Antibody recognition of a phage tail assembly protein

The antibody Fv in this study covered a largely helical surface of a phage tail assembly protein, bordered by loops and strands, where hydrophobic side chains lay among charged and polar ones. All structures and binding effects described here were predicted by a model, and none was measured experimentally.

The target sequence: MAQVYKLKKPITFEGKEVSELTLDFESLTGQDLITAERQYVRSVPGNEMANLKELMKEMQVYIAALAAKCPPELILSLGLKDAAEVTRLVQVFILGDE

The starting antibody: VH: EVKLLESGPGLVQPSQTLSLTCTVSGFSFKYFEFSWVRQPPGKGLEWIAAINRNGYKSYNSALKSRLSINRDTSKSQVFLKMNSLQTEDTAIYFCTRDITFYGPDYWGPGTMVTVSS VL: DIQMTQSPPSLSASLGDKVTITCQASQDINKFLAWYQQKPGKAPRQLIRYASELDLGTPSRFSGSGSGRDFSFSISNVASEDIASYYCLQHYSLDTFGAGTKLEIK

Here is the predicted structure of the unmutated complex.
């Protein structure tokens, strides 16, 4: 059900070591999608106009944060390879593609 | 540990400009949104301004013409300016850290601003 | 702009009572609503976020519910440390606090 993703580069977030994320995508609902979209729209003027927001990396950060039950600010602080992989896992789950 | 601390002038005269500074520590400043919230003595809470992690600003629409919020990421500071002060601007001013999905989760202790002749 | 109507403005309760505070939004705000407790001379503390999720360290006797326009906050088994003012906050579009509710223990 939940996926454990081990970070390639552990980080310190708010004084705590983070070495892995538990991503529970199956627990997410349409309400979580609305929550993520609302934040995506708020973050940069013009985002409300984007088509297929689920493909946007910032949107995928919010969805990953909901799945991991952590602040999106933690996902934003990951090393690039980890951030790319975490957002790719969101895309794979939502869209079922590579 | 997360800390926010407001500083300001205490007493100011009507028509002057208020300048407040919030200094934060214990977390990565650049990834968070920050707000200012005020509370007149004996009254409720009133949100007044925010600046998000991308530097975009939002303001209480009733106060917008008098407000300016800014930040300095290198110093981990958030600033508020309010022009044309009136006695009804007397309040405790709080700085808040806003967590993306959940709103203000950490608050400073507040700083009292008295606007009086 | 979104207005938040919070009621009642004050409550008097006995220890062990259940009390309920409501907030009504002037438009649909989904679940973008939080509840705060403020004790005299202190900064507010977030108790509930996303309408119904308890913040870490919030006692389970606190609860929140609702979505859209109508929201409720309840304290079951009211204790003396619950004497405070309580505020809702919408953060769907800009931010708006409700007017607050003072809770007293009789």
């Amino acid at each position: 059900m939940a996926q454990v993703y081990k970070l390639k580069k552990p980080i310190t977030f708010e004084g705590k070591e983070v070495s892995e994320l538990t991503l529970d995508f199956e627990s997410l609902t349409g309400q979580d999608l609305i929550t993520a979209e609302r934040q995506y729209v708020r973050s940069v003027p013009g985002n409300e106009m984007a088509n297929l927001k689920e493909l946007m990396k910032e949107m995928q950060v919010y969805i990953a944060a909901l799945a991991a039950k952590c602040p999106p600010e933690l996902i934003l602080s990951l090393g690039l390879k980890d951030a790319a992989e975490v957002t790719r896992l969101v895309q794979v789950f939502i869209l079922g593609d590579e | 540990e997360v800390k926010l601390l407001e500083s300001g002038p205490g007493l100011v005269q009507p028509s002057q400009t208020l300048s407040l500074t919030c200094t934060v520590s214990g977390f990565s400043f650049k990834y968070f949104e920050f707000s200012w919230v005020r509370q007149p003595p004996g009254k409720g809470l009133e949100w007044i301004a925010a600046i998000n992690r991308n530097g975009y600003k939002s303001y209480n629409s009733a106060l917008k013409s008098r407000l300016s919020i800014n930040r300095d990421t290198s110093k981990s500071q958030v600033f508020l300016k309010m022009n044309s002060l009136q006695t009804e601007d007397t309040a405790i001013y709080f700085c808040t850290r806003d967590i993306t999905f959940y709103g203000p989760d950490y608050w400073g202790p507040g700083t009292m601003v008295t606007v009086s002749s | 702009d979104i207005q938040m109507t919070q009621s009642p403005p004050s409550l008097s309760a006995s220890l062990g009572d259940k009390v309920t505070i409501t907030c009504q939004a002037s438009q649909d705000i989904n679940k973008f609503l939080a509840w705060y407790q403020q004790k005299p001379g202190k900064a507010p503390r977030q108790l509930i976020r996303y309408a119904s999720e308890l913040d870490l360290g919030t006692p389970s006797r606190f609860s929140g519910s609702g979505s859209g326009r109508d929201f409720s906050f309840s304290i079951s088994n009211v204790a003396s440390e619950d004497i405070a003012s309580y505020y809702c906050l919408q953060h769907y579009s800009l931010d708006t606090f409700g007017a607050g509710t003072k809770l007293e223990i009789k």

Residues are numbered sequentially along each chain, not by an antibody scheme, and those without a chain label belong to the target. At the start, CDR-H3 lay against Tyr62, Pro72 and Glu73, CDR-H1 against Leu76, and CDR-H2 against Ser43, while the light chain covered the helix bearing Thr35. Each trial was built on the best design so far, the current lead, and compared with it.

Where heavy-chain I99H and light-chain F32I were made, in the first trial, predicted affinity fell. In CDR-H3, heavy-chain His99 kept the isoleucine's contact with Pro71, reached Phe13 and hydrogen-bonded to Glu14 and Glu73. In CDR-L1, light-chain Ile32 kept Thr35 but lost Arg38, and heavy-chain Tyr31 lost Glu73 and Ser77. The lost packing may have outweighed the new bonds, though neither swap could be blamed alone.

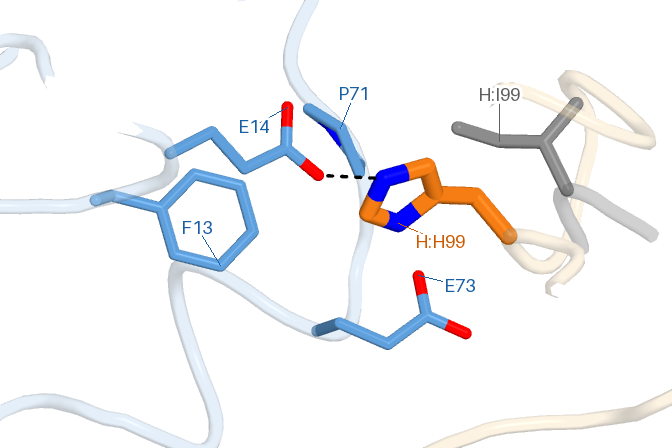
Heavy-chain I99H beside Phe13, Glu14, Pro71 and Glu73, with the old side chain gray, the new one orange and target residues blue. Only one of the repeated predictions is pictured each time, with dashes for its possible hydrogen bonds; the description keeps to bonds found in a majority of the models.

Per the model, light-chain N30D with S93D enhanced recognition of the target. In CDR-L1, light-chain Asp30 kept the hydrogen bond to Gln31 and added one to Thr35, which light-chain Tyr50 gave up. In CDR-L3, light-chain Asp93, like the serine, only grazed Arg38 and Arg42. Negative charge near these arginines plausibly helped, and the swaps entered the current lead together.

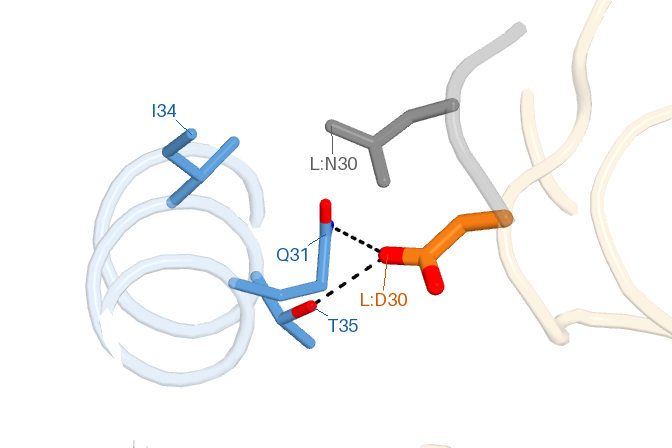
Light-chain N30D beside Gln31, Ile34 and Thr35.

In this binder, heavy-chain I99R reduced predicted binding. The arginine stayed against Pro71 and formed a salt bridge with Glu14, but packing on Glu73 disappeared, as did the hydrogen bond from heavy-chain Arg53 to Tyr62. Accommodating a long, charged side chain may have cost more than the bridge returned.

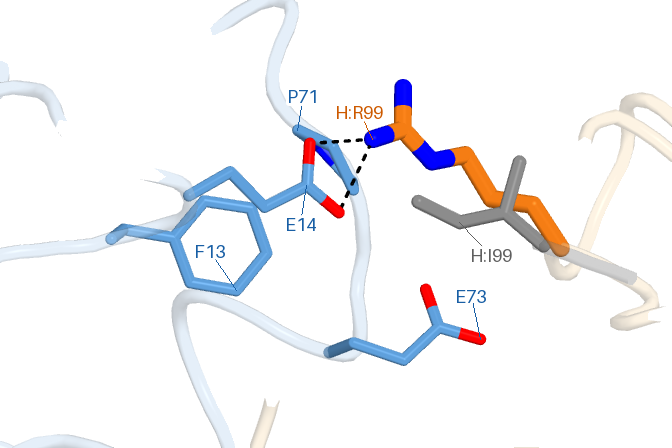
Heavy-chain I99R beside Phe13, Glu14, Pro71 and Glu73.

Heavy-chain D98E with light-chain L56W counted as neutral for modelled binding. Either acid in CDR-H3 only brushed Glu73. The tryptophan in CDR-L2 lay against Lys16, which leucine had scarcely reached, while light-chain Asp30 lost its bond to Gln31. Neither swap was kept.

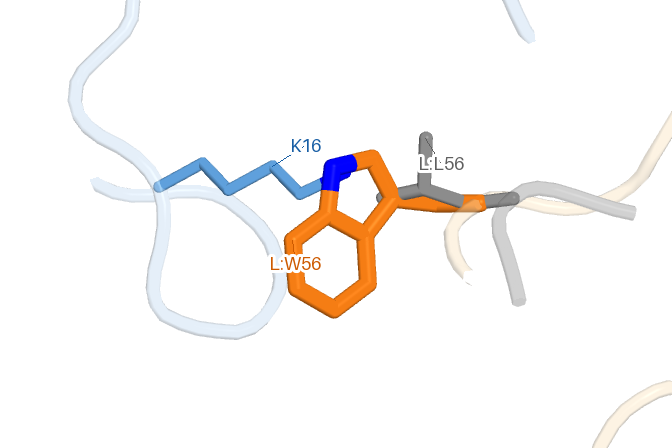
Light-chain L56W beside Lys16.

The variant with heavy-chain R97E and Y106N showed far poorer predicted binding. In CDR-H3, heavy-chain Arg97 had formed a salt bridge with Glu14, which heavy-chain Tyr106 only skirted. The variant could not be placed reliably on the target, so its contacts were unknown. Setting an acid against an acid was a likely cause, although this trial did not separate the swaps.

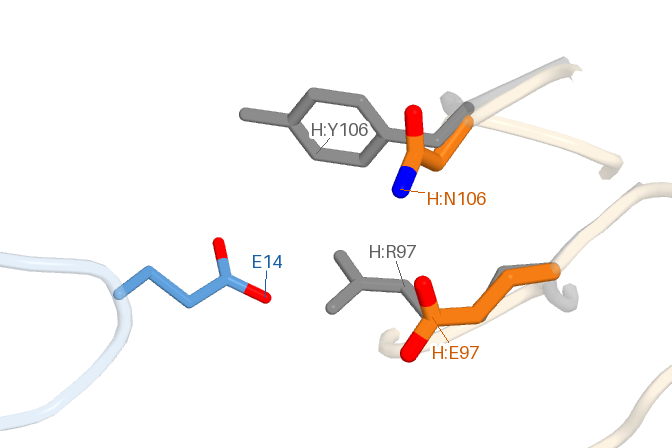
Heavy-chain R97E and Y106N near Glu14, with the variant laid onto the earlier design's pose.

With light-chain Y92T, computed affinity was preserved. This CDR-L3 tyrosine had rested on Arg38 and bonded to it through the backbone, whereas the threonine's backbone bonded to Arg42. Salt bridges appeared from heavy-chain Glu33 to Arg42 and from light-chain Asp30 to Arg38, perhaps offsetting the lost packing.

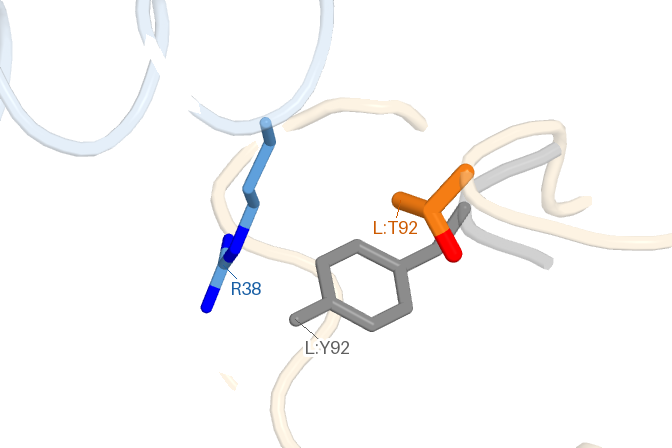
Light-chain Y92T beside Arg38.

According to the model, light-chain Y92Q probably left recognition intact. Glutamine gave up the tyrosine's hold on Arg38 and hardly touched either arginine, but the same salt bridges appeared. The arginines seemed able to find alternative partners, and the current lead kept its tyrosine.

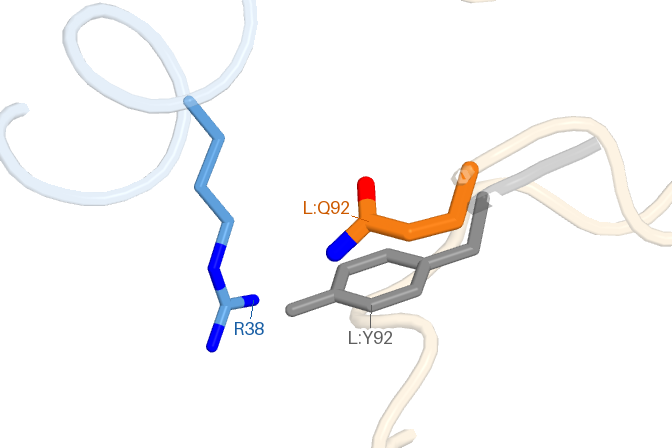
Light-chain Y92Q beside Arg38.

In the next trial, heavy-chain N54H boosted predicted binding. The CDR-H2 asparagine had hydrogen-bonded to the backbone of Ser43 and touched Val44. Histidine packed against both and hydrogen-bonded to Glu58, although heavy-chain Arg53 lost its bond to Tyr62. A ring able both to pack and to donate a hydrogen bond probably suited this mixed patch, and the swap joined the current lead.

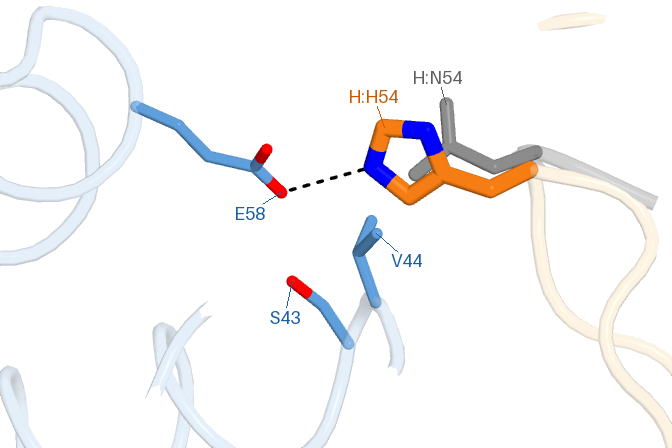
Heavy-chain N54H beside Ser43, Val44 and Glu58.

Heavy-chain I99A rated as neutral for computed binding and was not kept. Alanine surrendered most of the packing on Pro71 and Glu73, while heavy-chain Tyr102 gained contact with Cys70 and light-chain Tyr50 with Leu66. The position appeared to tolerate a small side chain more readily than a large polar one.

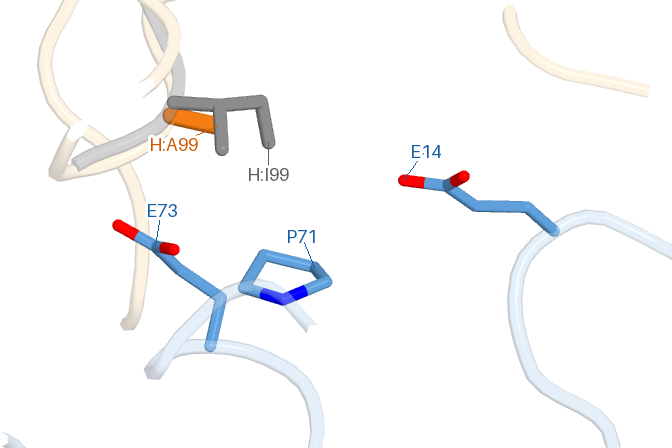
Heavy-chain I99A beside Glu14, Pro71 and Glu73.

The heavy-chain Y31F variant showed essentially unchanged binding in the model. Phenylalanine in CDR-H1 lay against Leu76 and Ser77 just as tyrosine had, suggesting that the hydroxyl contributed little. The tyrosine stayed.

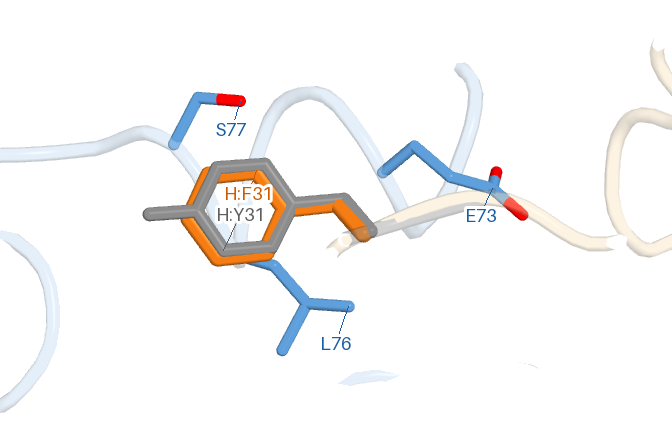
Heavy-chain Y31F beside Glu73, Leu76 and Ser77.

Where light-chain L56Y was made, predicted affinity held steady. Leucine already packed against Lys16 in the current lead, and tyrosine did the same, while light-chain Asp30 lost its bond to Gln31. The ring offered no evident advantage and was set aside.

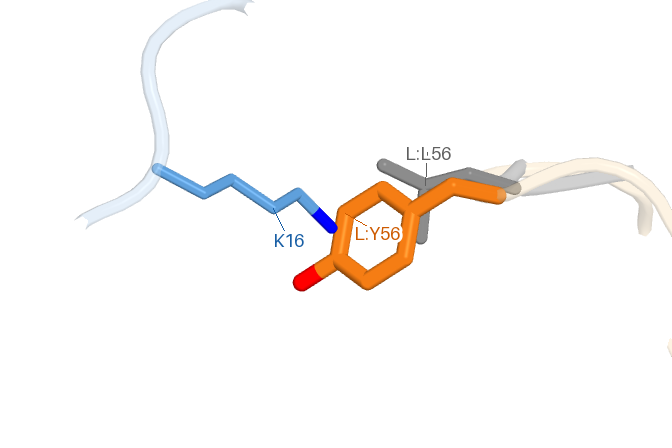
Light-chain L56Y beside Lys16.

Per the model, light-chain L94D probably left recognition as it was. Leucine and aspartate alike made only glancing contact with Arg42, so this CDR-L3 position seemed too peripheral for the charge to matter. The swap was not retained.

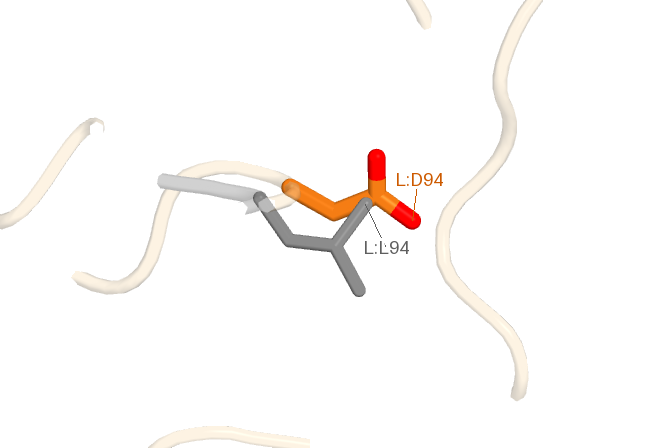
Light-chain L94D, with no target residue close enough to be drawn.

In this binder, heavy-chain R97H sharply reduced predicted binding, and no dependable bound structure emerged. Histidine is shorter than arginine and mostly uncharged, so it probably could not sustain the salt bridge with Glu14. This swap isolated the position: replacing the arginine was enough to cause a large loss, even without reversing the charge.

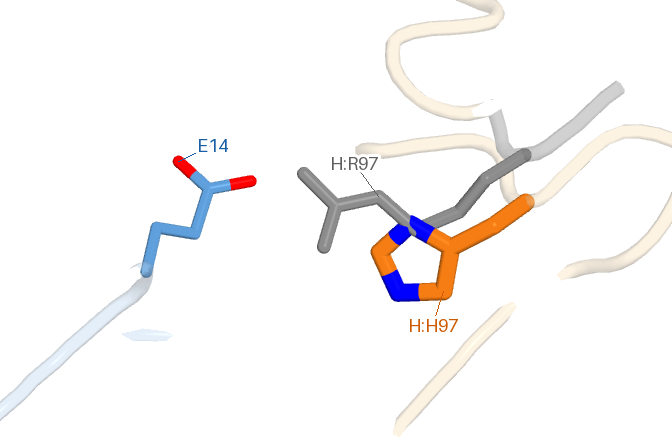
Heavy-chain R97H beside Glu14.

Heavy-chain T100P with F101M proved a loser for modelled binding, by a wide margin. In CDR-H3, threonine had packed against Gln39, Tyr62 and Pro72 and bonded to Glu73 through side chain and backbone. Proline, which lacks a backbone NH, kept only faint contacts. Phenylalanine had spanned Thr35, Gln39, Tyr62, Leu66 and Pro72, whereas methionine reached only Leu66. Either loss could have driven the result.

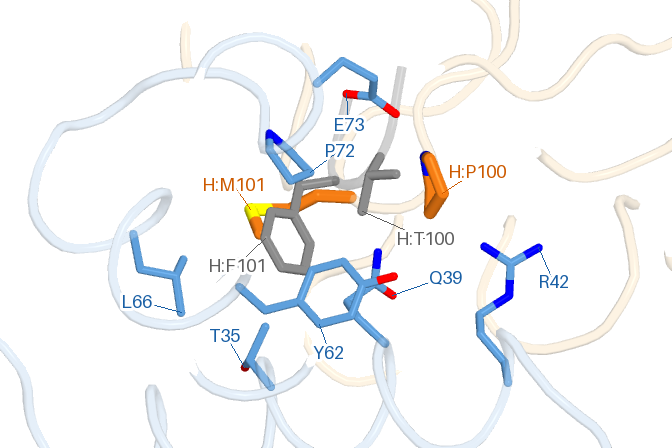
Heavy-chain T100P and F101M among Thr35, Gln39, Tyr62, Leu66, Pro72 and Glu73.

The light-chain L56N variant showed about the same predicted binding and was not adopted. Asparagine largely withdrew from Lys16, and light-chain Asp30 again lost its bond to Gln31. Since leucine, tryptophan, tyrosine and asparagine fared alike, contact with Lys16 appeared to matter little.

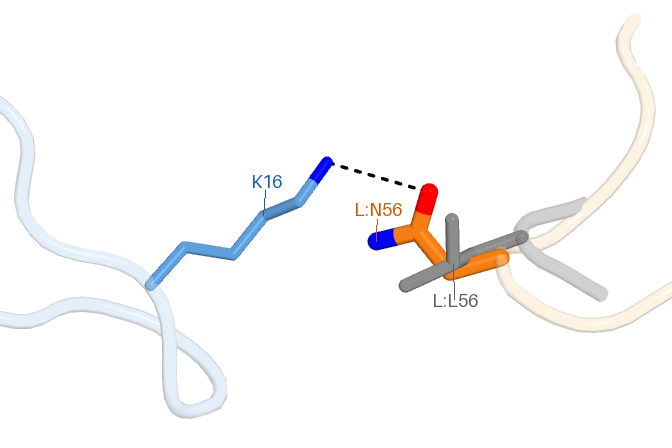
Light-chain L56N beside Lys16.

Where heavy-chain T100G was made, predicted affinity climbed. Glycine lost the threonine's packing and side-chain hydrogen bond but kept the backbone bond to Glu73. Heavy-chain Phe101 gained contact with Ala36, and heavy-chain Glu33 replaced light-chain Asp93 as the partner of Arg42. The contacts alone did not explain the gain, but glycine, unlike proline, may have let the loop settle while retaining its backbone NH. The swap entered the current lead.

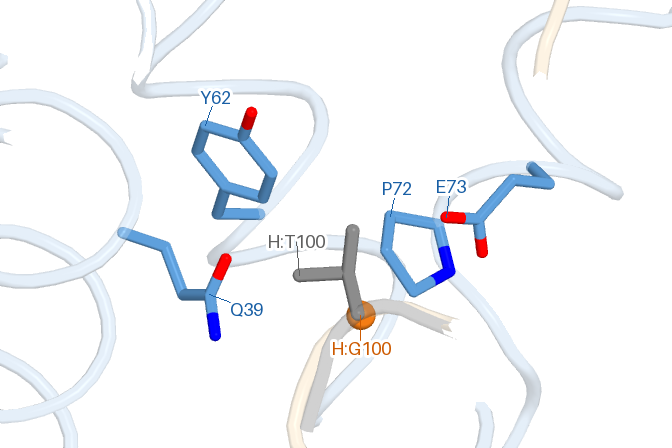
Heavy-chain T100G beside Gln39, Tyr62, Pro72 and Glu73.

By the model's account, heavy-chain Y31L probably left recognition intact. Leucine kept the tyrosine's packing on Leu76 and Ser77 while losing Glu73, suggesting that a nonaromatic hydrophobic side chain sufficed. The current lead was unchanged.

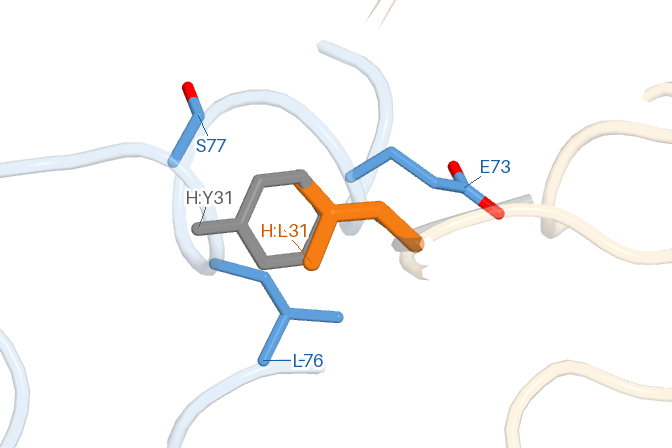
Heavy-chain Y31L beside Glu73, Leu76 and Ser77.

The best design carried heavy-chain N54H and T100G with light-chain N30D and S93D. It was predicted to bind far better than the starting antibody, through a confidently modelled interface.

Its sequence: VH: EVKLLESGPGLVQPSQTLSLTCTVSGFSFKYFEFSWVRQPPGKGLEWIAAINRHGYKSYNSALKSRLSINRDTSKSQVFLKMNSLQTEDTAIYFCTRDIGFYGPDYWGPGTMVTVSS VL: DIQMTQSPPSLSASLGDKVTITCQASQDIDKFLAWYQQKPGKAPRQLIRYASELDLGTPSRFSGSGSGRDFSFSISNVASEDIASYYCLQHYDLDTFGAGTKLEIK

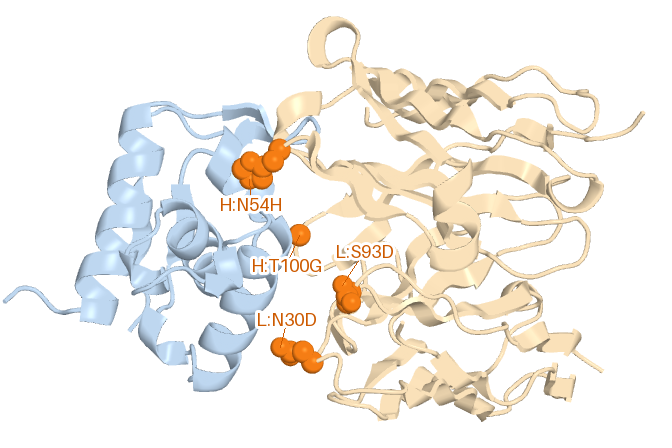
The final complex, with the target pale blue, the binder pale orange and side chains that differ from the start as orange spheres.

Overall, the predictions favored an interface built around CDR-H3, with heavy-chain Arg97 paired with Glu14 and a glycine at heavy-chain position 100 offering its backbone to Glu73. The broad aromatic contact of heavy-chain Phe101 with Tyr62, Leu66 and Pro72 also appeared central, though it was never tested alone. Around this core they favored histidine at heavy-chain position 54, facing Val44 and Glu58, and aspartates, tested together, at light-chain positions 30 and 93 along the helix bearing Thr35 and Arg38.

Heavy-chain position 31 accepted other hydrophobic side chains, and light-chain positions 56, 92 and 94 tolerated every swap tried. The predictions argued against replacing heavy-chain Arg97, placing a large polar residue at heavy-chain position 99, or combining proline and methionine at heavy-chain positions 100 and 101.